# A minibinder for the N-terminal domain of a type I restriction R protein

The target was a Fibrobacter protein containing a type I restriction enzyme R protein N-terminal domain.

Target sequence: MTHDTLFDPIRKKEVPATPEEHVRQVTVRYLLDVVKVPEHLIAVEFPLSSIDVKTADRVDIMVHNFRAGAPLDKPWLLVECKAPGEYTWPVLQQQLNKYLQILTPNYVMLALGDCVRYFELDSVTHRFKKIECLPVFG

Starting sequence of the 73-residue minibinder: MRKRVYSRAELRAYLAEVRRYQREEGVEMTEEEMARFAVDLMAEDLFDGGLFAEYPVDDERYTREFLRLLEEE

Modelled complex:
């Protein structure tokens, strides 16, 4: 009997089709097809230890900045994925704040299955503001 | 880091929203569940205002504050 799996085009493998994985894969497709992010700039389950930080944390989806020599800690987009009913807002805040101590993304996306939130970093004030959608990449 | 100061009226407004949810959905909640739901509404408002990085919500502190307010009723 074939059990539910999803093909992850970024990691090039079949992964279990959990409710959160569905959200992650829908989000990957959105980044590829709508936002027009080049595939090679998308990282799934990105280990923060790659930035030489003593942490075991992984970011659900990260989009690297496209410029040559761009710092790894200043990605274009940081995404947190959750299945519906699998989160509370205080916990999301706690998780994001941990990542934001290490990363300075231009955009933040919360992919929550039944809703979505987008934020843009104001480079002058260093405050995020809610936006209605991501711009096309580039 | 700045702390958001909530007035008693603001906290009671979140509890009123929880009670509206209970009535509209026909859902019974314990006082603990009501308090945690109220904290959840507070945190969501901060996200919608873009303030999540600036004003972290102390989940346990405000759960206790809402429980205290519920006991006053």
């Amino acid at each position: 009997m074939t059990h539910d799996t999803l093909f992850d085009p970024i990691r090039k493998k079949e992964v279990p089709a959990t409710p959160e994985e569905h959200v992650r894969q829908v989000t990957v497709r959105y980044l590829l097809d709508v936002v027009k992010v080049p595939e090679h700039l998308i990282a799934v389950e990105f280990p923060l230890s790659s930035i030489d930080v003593k942490t075991a944390d992984r970011v659900d989806i990260m989009v690297h900045n496209f410029r040559a020599g761009a710092p790894l800690d200043k990605p274009w987009l940081l995404v947190e994925c959750k299945a519906p009913g699998e989160y509370t807002w205080p916990v999301l805040q706690q998780q994001l704040n941990k990542y934001l101590q290490i990363l300075t993304p231009n955009y933040v996306m919360l992919a929550l299955g039944d809703c979505v939130r987008y934020f843009e970093l104001d480079s002058v004030t260093h405050r995020f503001k809610k936006i209605e959608c991501l711009p096309v990449f580039g | 880091m700045r702390k958001r100061v909530y007035s008693r009226a603001e906290l009671r407004a979140y509890l009123a929203e929880v009670r509206r949810y209970q009535r509209e959905e026909g859902v019974e909640m314990t006082e603990e569940e009501m308090a945690r739901f109220a904290v959840d509404l507070m945190a969501e408002d901060l996200f919608d205002g873009g303030l999540f990085a600036e004003y972290p919500v102390d989940d346990e502190r405000y759960t206790r504050e809402f429980l205290r307010l519920l006991e006053e009723e």

The site comprised a helical face (Trp89, Pro90, Leu92, Gln93, Leu96, Asn97 and Leu100), the preceding loop residue Thr88, and strands bearing Leu110, Arg117, Phe119, Arg127, Phe128, Lys129 and Lys130. The binder met it mainly through its second helix and the following loop.

All structures and binding outcomes described here were computed, not measured. Each step mutated the parent sequence, meaning the best design up to that point, and was judged against it.

## The charged contacts with the strands

The first step put tyrosine in place of the binder's Asp48, a residue of the second helix that formed salt bridges with the target's Arg117 and Lys130. The variant was predicted to bind far more weakly, and had no reliable position on the target. A bulky, neutral ring probably could not replace a carboxylate between positive side chains.

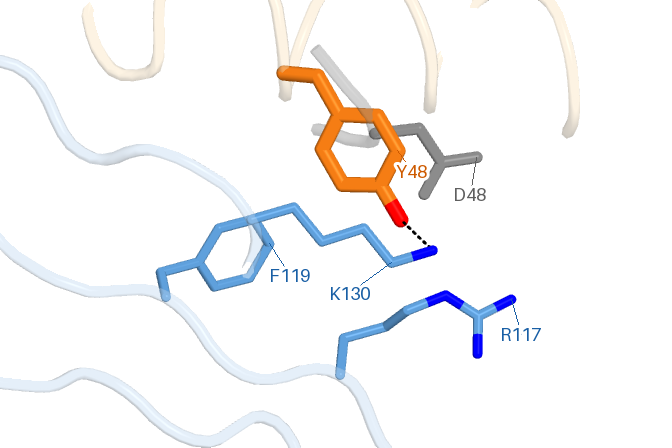
Tyrosine in place of Asp48 near the target's Arg117, Phe119 and Lys130, with the old side chain in gray, the new one in orange and target residues in blue. Each close-up shows one of several predicted models, with close polar atoms joined by dashes; a bond that most other predictions lack is treated as absent in the text.

The second step introduced arginine in place of Glu54, a binder loop residue paired with the target's Arg127. The modelled interface deteriorated severely, leaving the new contacts uncertain. Reversing the charge may have turned an attraction into a repulsion.

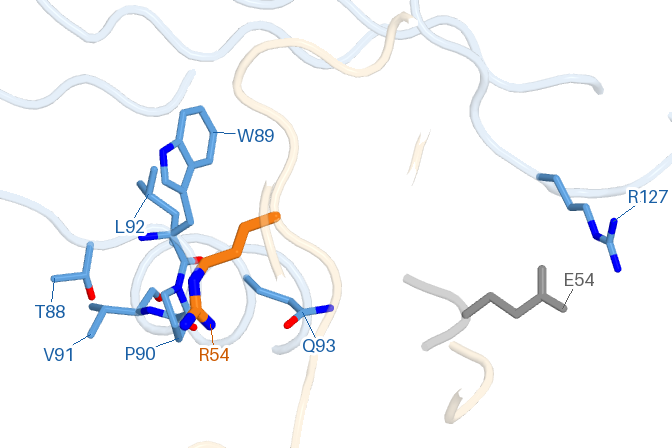
Arginine in place of Glu54, overlaid on the parent's pose, with the target's Thr88 through Gln93 and Arg127.

The third step combined leucine in place of Ala43, tyrosines in place of Glu44 and Asp48, and aspartate in place of Glu54. Ala43 had rested on the target's Trp89 and Pro90, while Glu44 lay against Trp89 and shared Arg117 with Asp48. By the model, this variant was much less likely to bind. No dependable complex emerged, plausibly because Arg117 had lost its acidic partners, though no single mutation could be blamed.

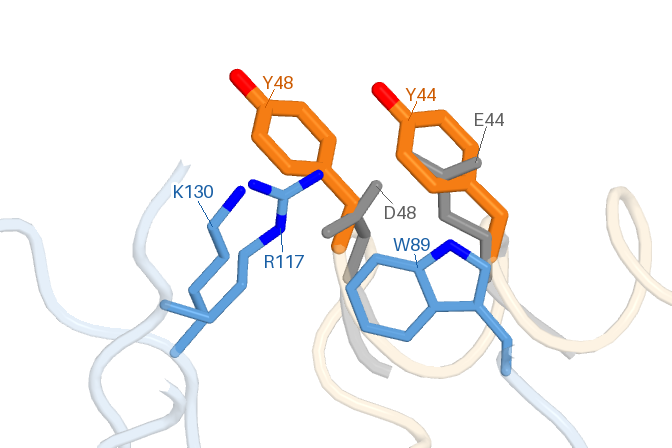
Tyrosines in place of Glu44 and Asp48, overlaid on the parent's pose, with the target's Trp89, Arg117 and Lys130.

The fourth step placed asparagine in place of Asp48, facing the target's Arg117 and Lys130. This mutation was expected to hurt greatly, and the binder's placement became uncertain. Asparagine has nearly the shape of aspartate and can still form hydrogen bonds, so the result pointed to the negative charge itself as the important feature.

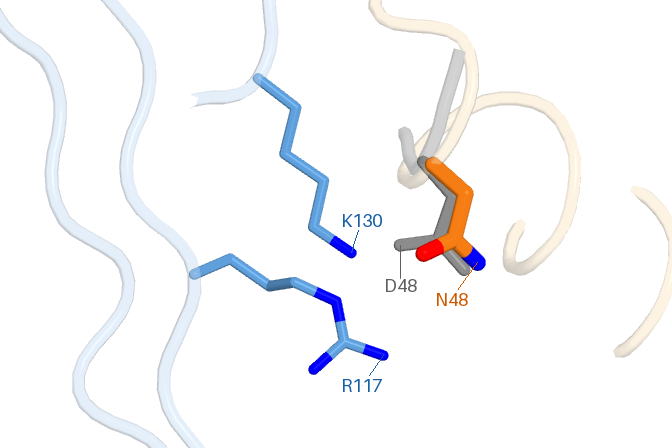
Asparagine in place of Asp48, overlaid on the parent's pose, with the target's Arg117 and Lys130.

In the fifth step, threonine stood in place of Val39, tryptophan in place of Asp48, lysine in place of Pro56 and glutamate in place of Asp59. Val39 had grazed the target's Pro90, against which Asp59 of the third helix rested, and Pro56 in the loop had brushed Gln93 and Asn97. Predicted binding was far weaker, without a well-defined complex. Losing the charge at position 48 could have been reason enough.

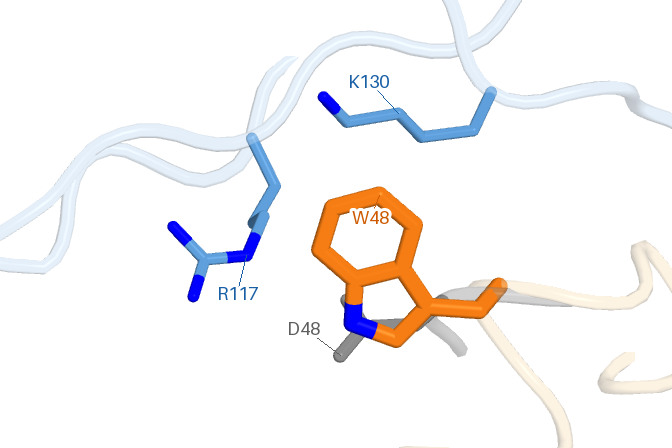
Tryptophan in place of Asp48, with the target's Arg117 and Lys130.

The sixth step joined tryptophan in place of Asp48 with valine in place of Leu46 and alanines in place of Phe52 and Pro56. Leu46 had only skimmed the target's Gln93. Phe52, in the loop, had covered the target's Leu96, Phe119 and Phe128 while its backbone hydrogen-bonded to Gln93. The modelled interface deteriorated sharply, and its contacts could not be assigned. The removal of aromatic packing may have compounded the loss of charge.

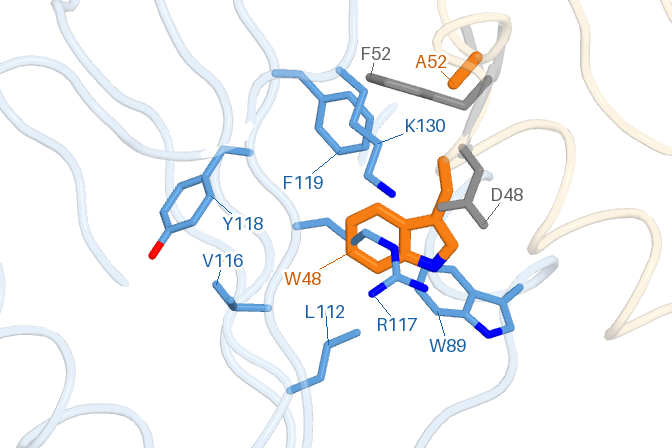
Tryptophan in place of Asp48 and alanine in place of Phe52, overlaid on the parent's pose, with target residues including Trp89, Arg117, Phe119 and Lys130.

## The helical face and the hydrophobic patch

The seventh step set tyrosine in place of Ala43, whose methyl group lay against the target's Trp89 and Pro90. The model made binding much less likely and offered no trustworthy arrangement. The helices probably approached too closely here to admit an aromatic ring.

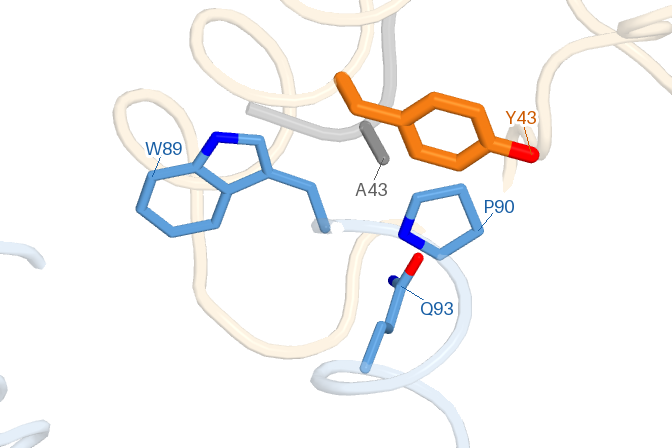
Tyrosine in place of Ala43, with the target's Trp89, Pro90 and Gln93.

The eighth step brought glutamine in place of Ala43 and phenylalanine in place of Glu44, both beside the target's Trp89, with histidine in place of Pro56 and leucine in place of Val57. The backbone of Val57 had hydrogen-bonded to the target's Gln93. Together the mutations were expected to hurt badly. The resulting geometry was uncertain, and crowding at position 43 was only one possible cause.

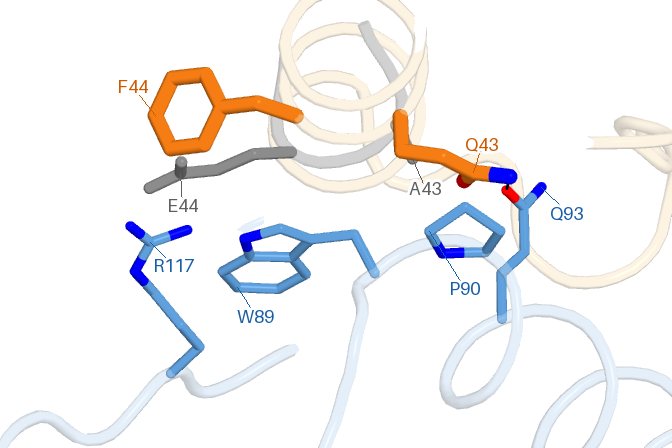
Phenylalanine in place of Glu44 and glutamine in place of Ala43, with the target's Trp89, Pro90, Gln93 and Arg117.

The ninth step used glutamates in place of Asp40 and Asp59, glutamine in place of Phe47 and isoleucine in place of Tyr55. Asp40 had touched the target's Thr88 and Trp89, hydrogen-bonding to the latter's backbone, and the backbone of Tyr55 had bonded to Gln93. Phe47 had occupied a largely hydrophobic patch formed by the target's Trp89, Leu92, Gln93, Leu96, Leu110 and Phe119. The variant was predicted to bind much more weakly and could not be placed with confidence. A polar amide seemed ill suited to that patch, although its effect was not isolated.

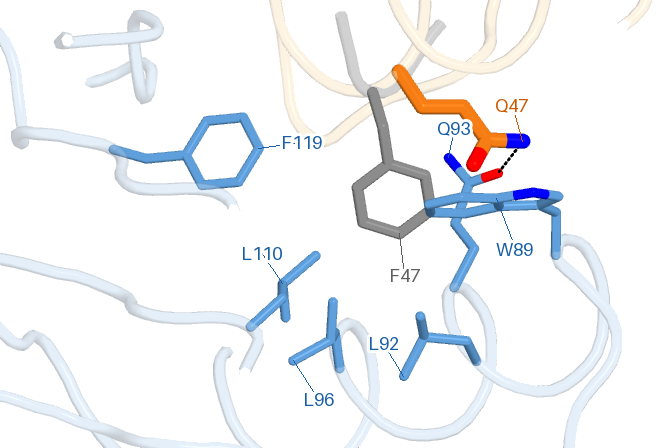
Glutamine in place of Phe47, with the target's Trp89, Leu92, Gln93, Leu96, Leu110 and Phe119.

The tenth step had serine in place of Val39, glutamate in place of Asp40, lysine in place of Phe47 and leucine in place of Phe52. Both phenylalanines had lain against the target's Leu96 and Phe119. The modelled interface worsened greatly, with no clear binding mode. Burying a lysine is costly, and the smaller side chain at position 52 may have added to the penalty.

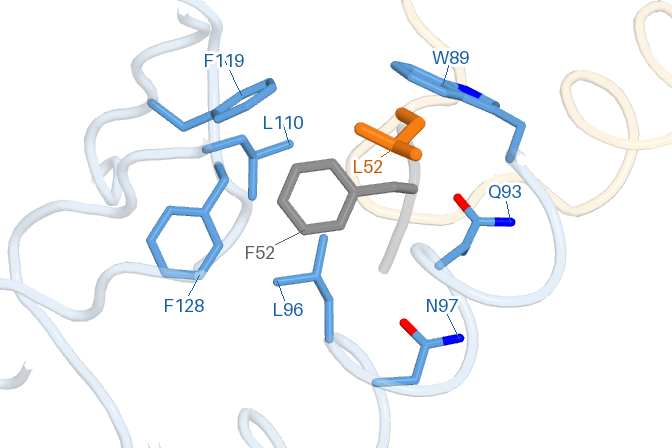
Leucine in place of Phe52, with target residues including Gln93, Leu96, Phe119 and Phe128.

The eleventh step put valine in place of Glu44, the partner of the target's Arg117, and leucine in place of Phe47 in the patch. Near the target's Gln93, it added alanine in place of Pro56 and histidine in place of Val57. Binding became far less likely, by the model, and no contacts could be read reliably. Hydrophobicity alone may not have sufficed at position 47, but the accompanying mutations left that open.

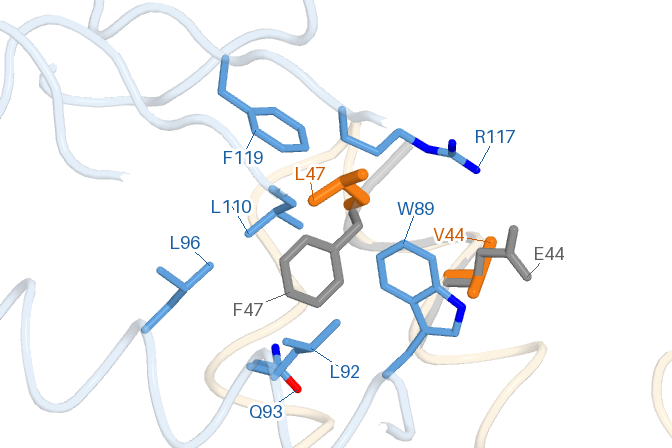
Leucine in place of Phe47 and valine in place of Glu44, overlaid on the parent's pose, with target residues including Trp89, Leu96, Arg117 and Phe119.

The twelfth step, still made from the starting sequence, introduced valine in place of Ala43 against the target's Trp89 and Pro90. The variant was predicted to bind more tightly and became the parent sequence. Valine kept those contacts and also reached the target's Gln93. Its compact, branched side chain apparently filled a space too small for tyrosine.

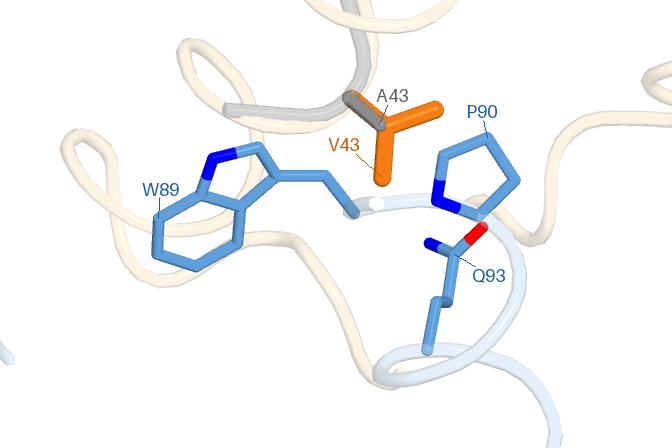
Valine in place of Ala43, with the target's Trp89, Pro90 and Gln93.

## The binder's loop and the neighbouring contacts

The thirteenth step combined alanine in place of Val43, methionine in place of Glu44, serine in place of Gly50 and isoleucine in place of Pro56. Val43 had met the target's Trp89, Pro90 and Gln93, and Glu44 had met Trp89 and Arg117. In the loop, Gly50 had made glancing contact with the target's Phe128, as had Pro56 with Gln93 and Asn97. The modelled interface improved, and all four mutations passed into the parent sequence.

Ser50 now lay against the target's Lys129 and hydrogen-bonded to the backbone of Lys130. Met44 stayed on Trp89 without the salt bridge, Ala43 no longer reached Gln93, and Ile56 merely brushed it. Elsewhere, the binder's Met1 gained contact with the target's Asn97 and Asp40 regained Thr88, while Val57 lost its backbone bond to Gln93. The new hold on the strand and a nonpolar neighbour for Trp89 may have outweighed the losses, but the gain could be credited only to the set.

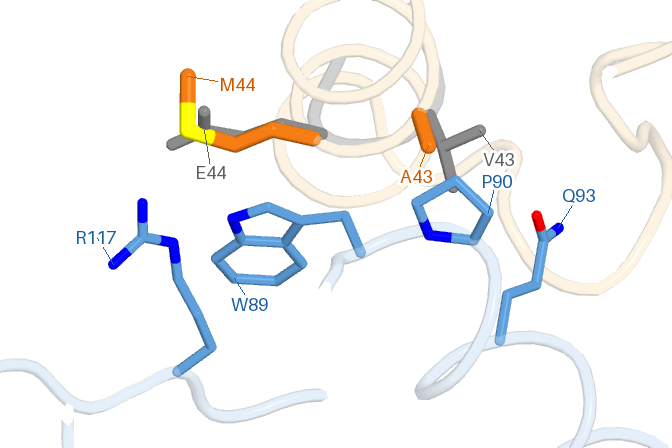
Alanine in place of Val43 and methionine in place of Glu44, with the target's Trp89, Pro90, Gln93 and Arg117.

The fourteenth step set serine in place of Ala53, a loop residue in faint contact with the target's Phe128. Predicted binding fell steeply from that of the new parent sequence, and the complex was poorly defined. The contacts did not explain so large an effect.

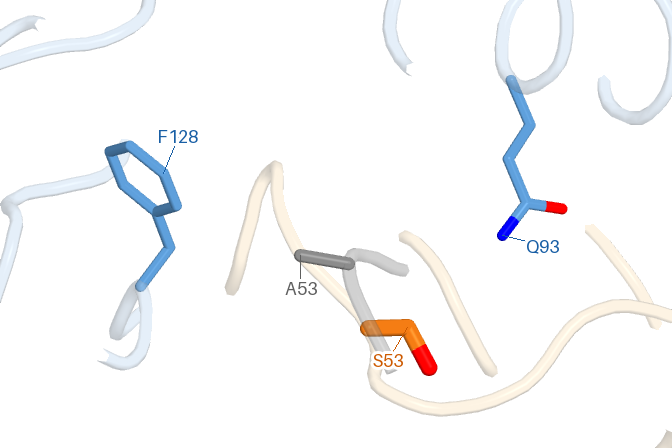
Serine in place of Ala53, overlaid on the parent's pose, with the target's Gln93 and Phe128.

The fifteenth step brought isoleucine in place of Met1, leucine in place of Phe47, phenylalanine in place of Tyr55 and asparagine in place of Asp59. On the target, these had respectively touched Asn97, filled the hydrophobic patch, bonded to Gln93 and grazed Pro90. The combination was expected to hurt severely, and gave no convincing complex. Leucine may again have underfilled the patch, though it was never tested alone.

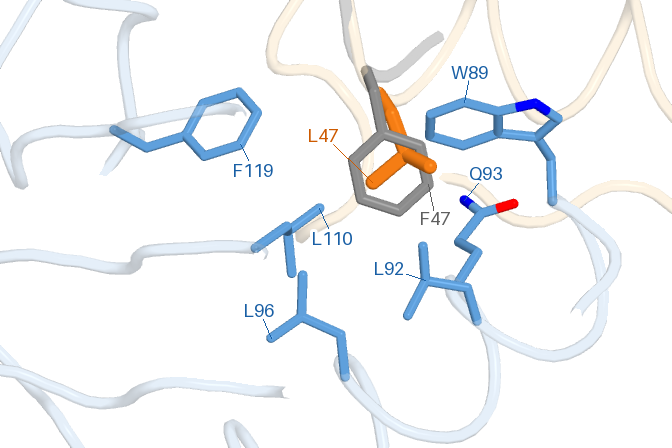
Leucine in place of Phe47, with the target's Trp89, Leu92, Gln93, Leu96, Leu110 and Phe119.

The sixteenth step used tyrosine in place of Lys3, serine in place of Ile56 and isoleucines in place of Val27 and Val57. Among these loop residues, Ile56 had skimmed the target's Gln93 and the others had made no lasting contact. By the model, the variant was much less likely to bind, and its position was unresolved. Direct contacts offered no explanation, though the loops may have changed shape.

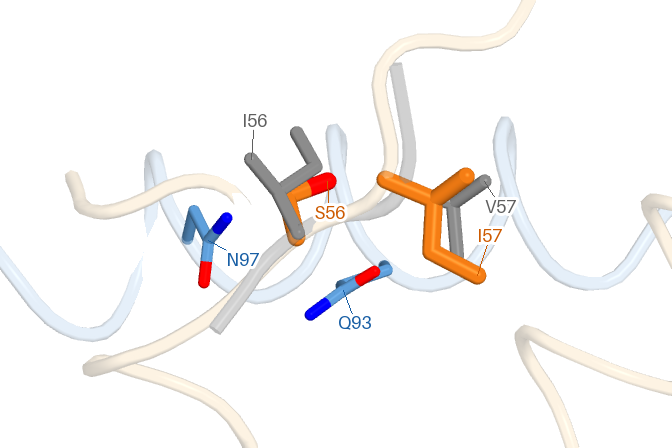
Serine in place of Ile56 and isoleucine in place of Val57, overlaid on the parent's pose, with the target's Gln93 and Asn97.

The seventeenth step put tryptophan in place of Asp40, which sat against the target's Thr88 and Trp89 and bonded to the Trp89 backbone. The modelled interface deteriorated greatly, with no secure placement of the binder. Aspartate is well suited to capping exposed backbone amides at the start of a helix, whereas tryptophan cannot accept such a bond and probably crowded the site.

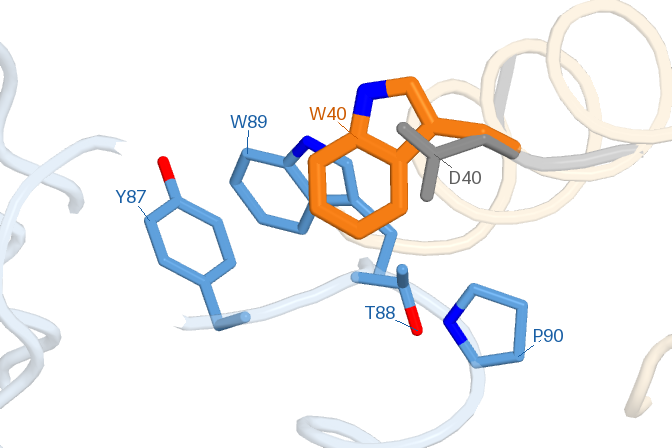
Tryptophan in place of Asp40, overlaid on the parent's pose, with the target's Tyr87, Thr88, Trp89 and Pro90.

## The interface as a whole

The best design came from the thirteenth step and was predicted to bind far more tightly than the starting sequence, through a confidently modelled interface. With position 43 back at alanine, it differed from the start only by Met44, Ser50 and Ile56.

Final sequence: MRKRVYSRAELRAYLAEVRRYQREEGVEMTEEEMARFAVDLMAMDLFDGSLFAEYIVDDERYTREFLRLLEEE

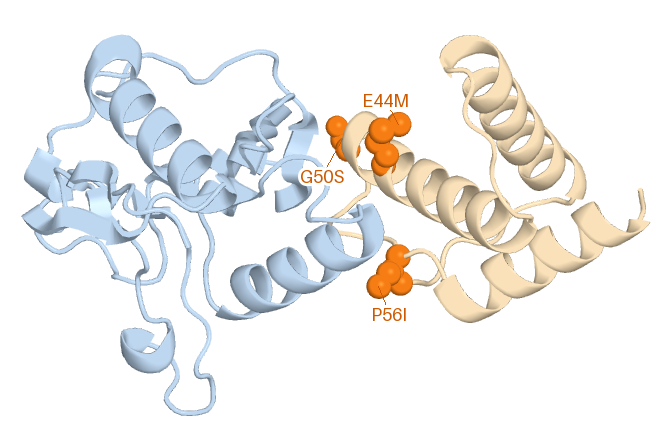
The final complex, with the target in pale blue, the binder in pale orange and the side chains that differ from the start as orange spheres.

The predictions favored a binder with phenylalanines at positions 47 and 52 over the hydrophobic surface around the target's Leu96 and Phe119, although both were changed only alongside other residues. They also favored aspartate at 48 against the target's Arg117 and Lys130, aspartate at 40 against the Trp89 backbone, and glutamate at 54 beside Arg127, which it finally touched without a salt bridge. Position 43 suited a small nonpolar residue, with valine ahead of alanine in the only direct comparison. Met44, Ser50 and Ile56 were favored as a group, in a design whose loop still presented the backbone of Phe52 and Tyr55 to the target's Gln93.

The predictions argued against a neutral residue at 48, a positive one at 54, large aromatic rings at 40 or 43 and, less directly, smaller or polar side chains at 47 and 52. They also called for caution in the binder's loops, where even serine in place of Ala53 carried a large predicted cost.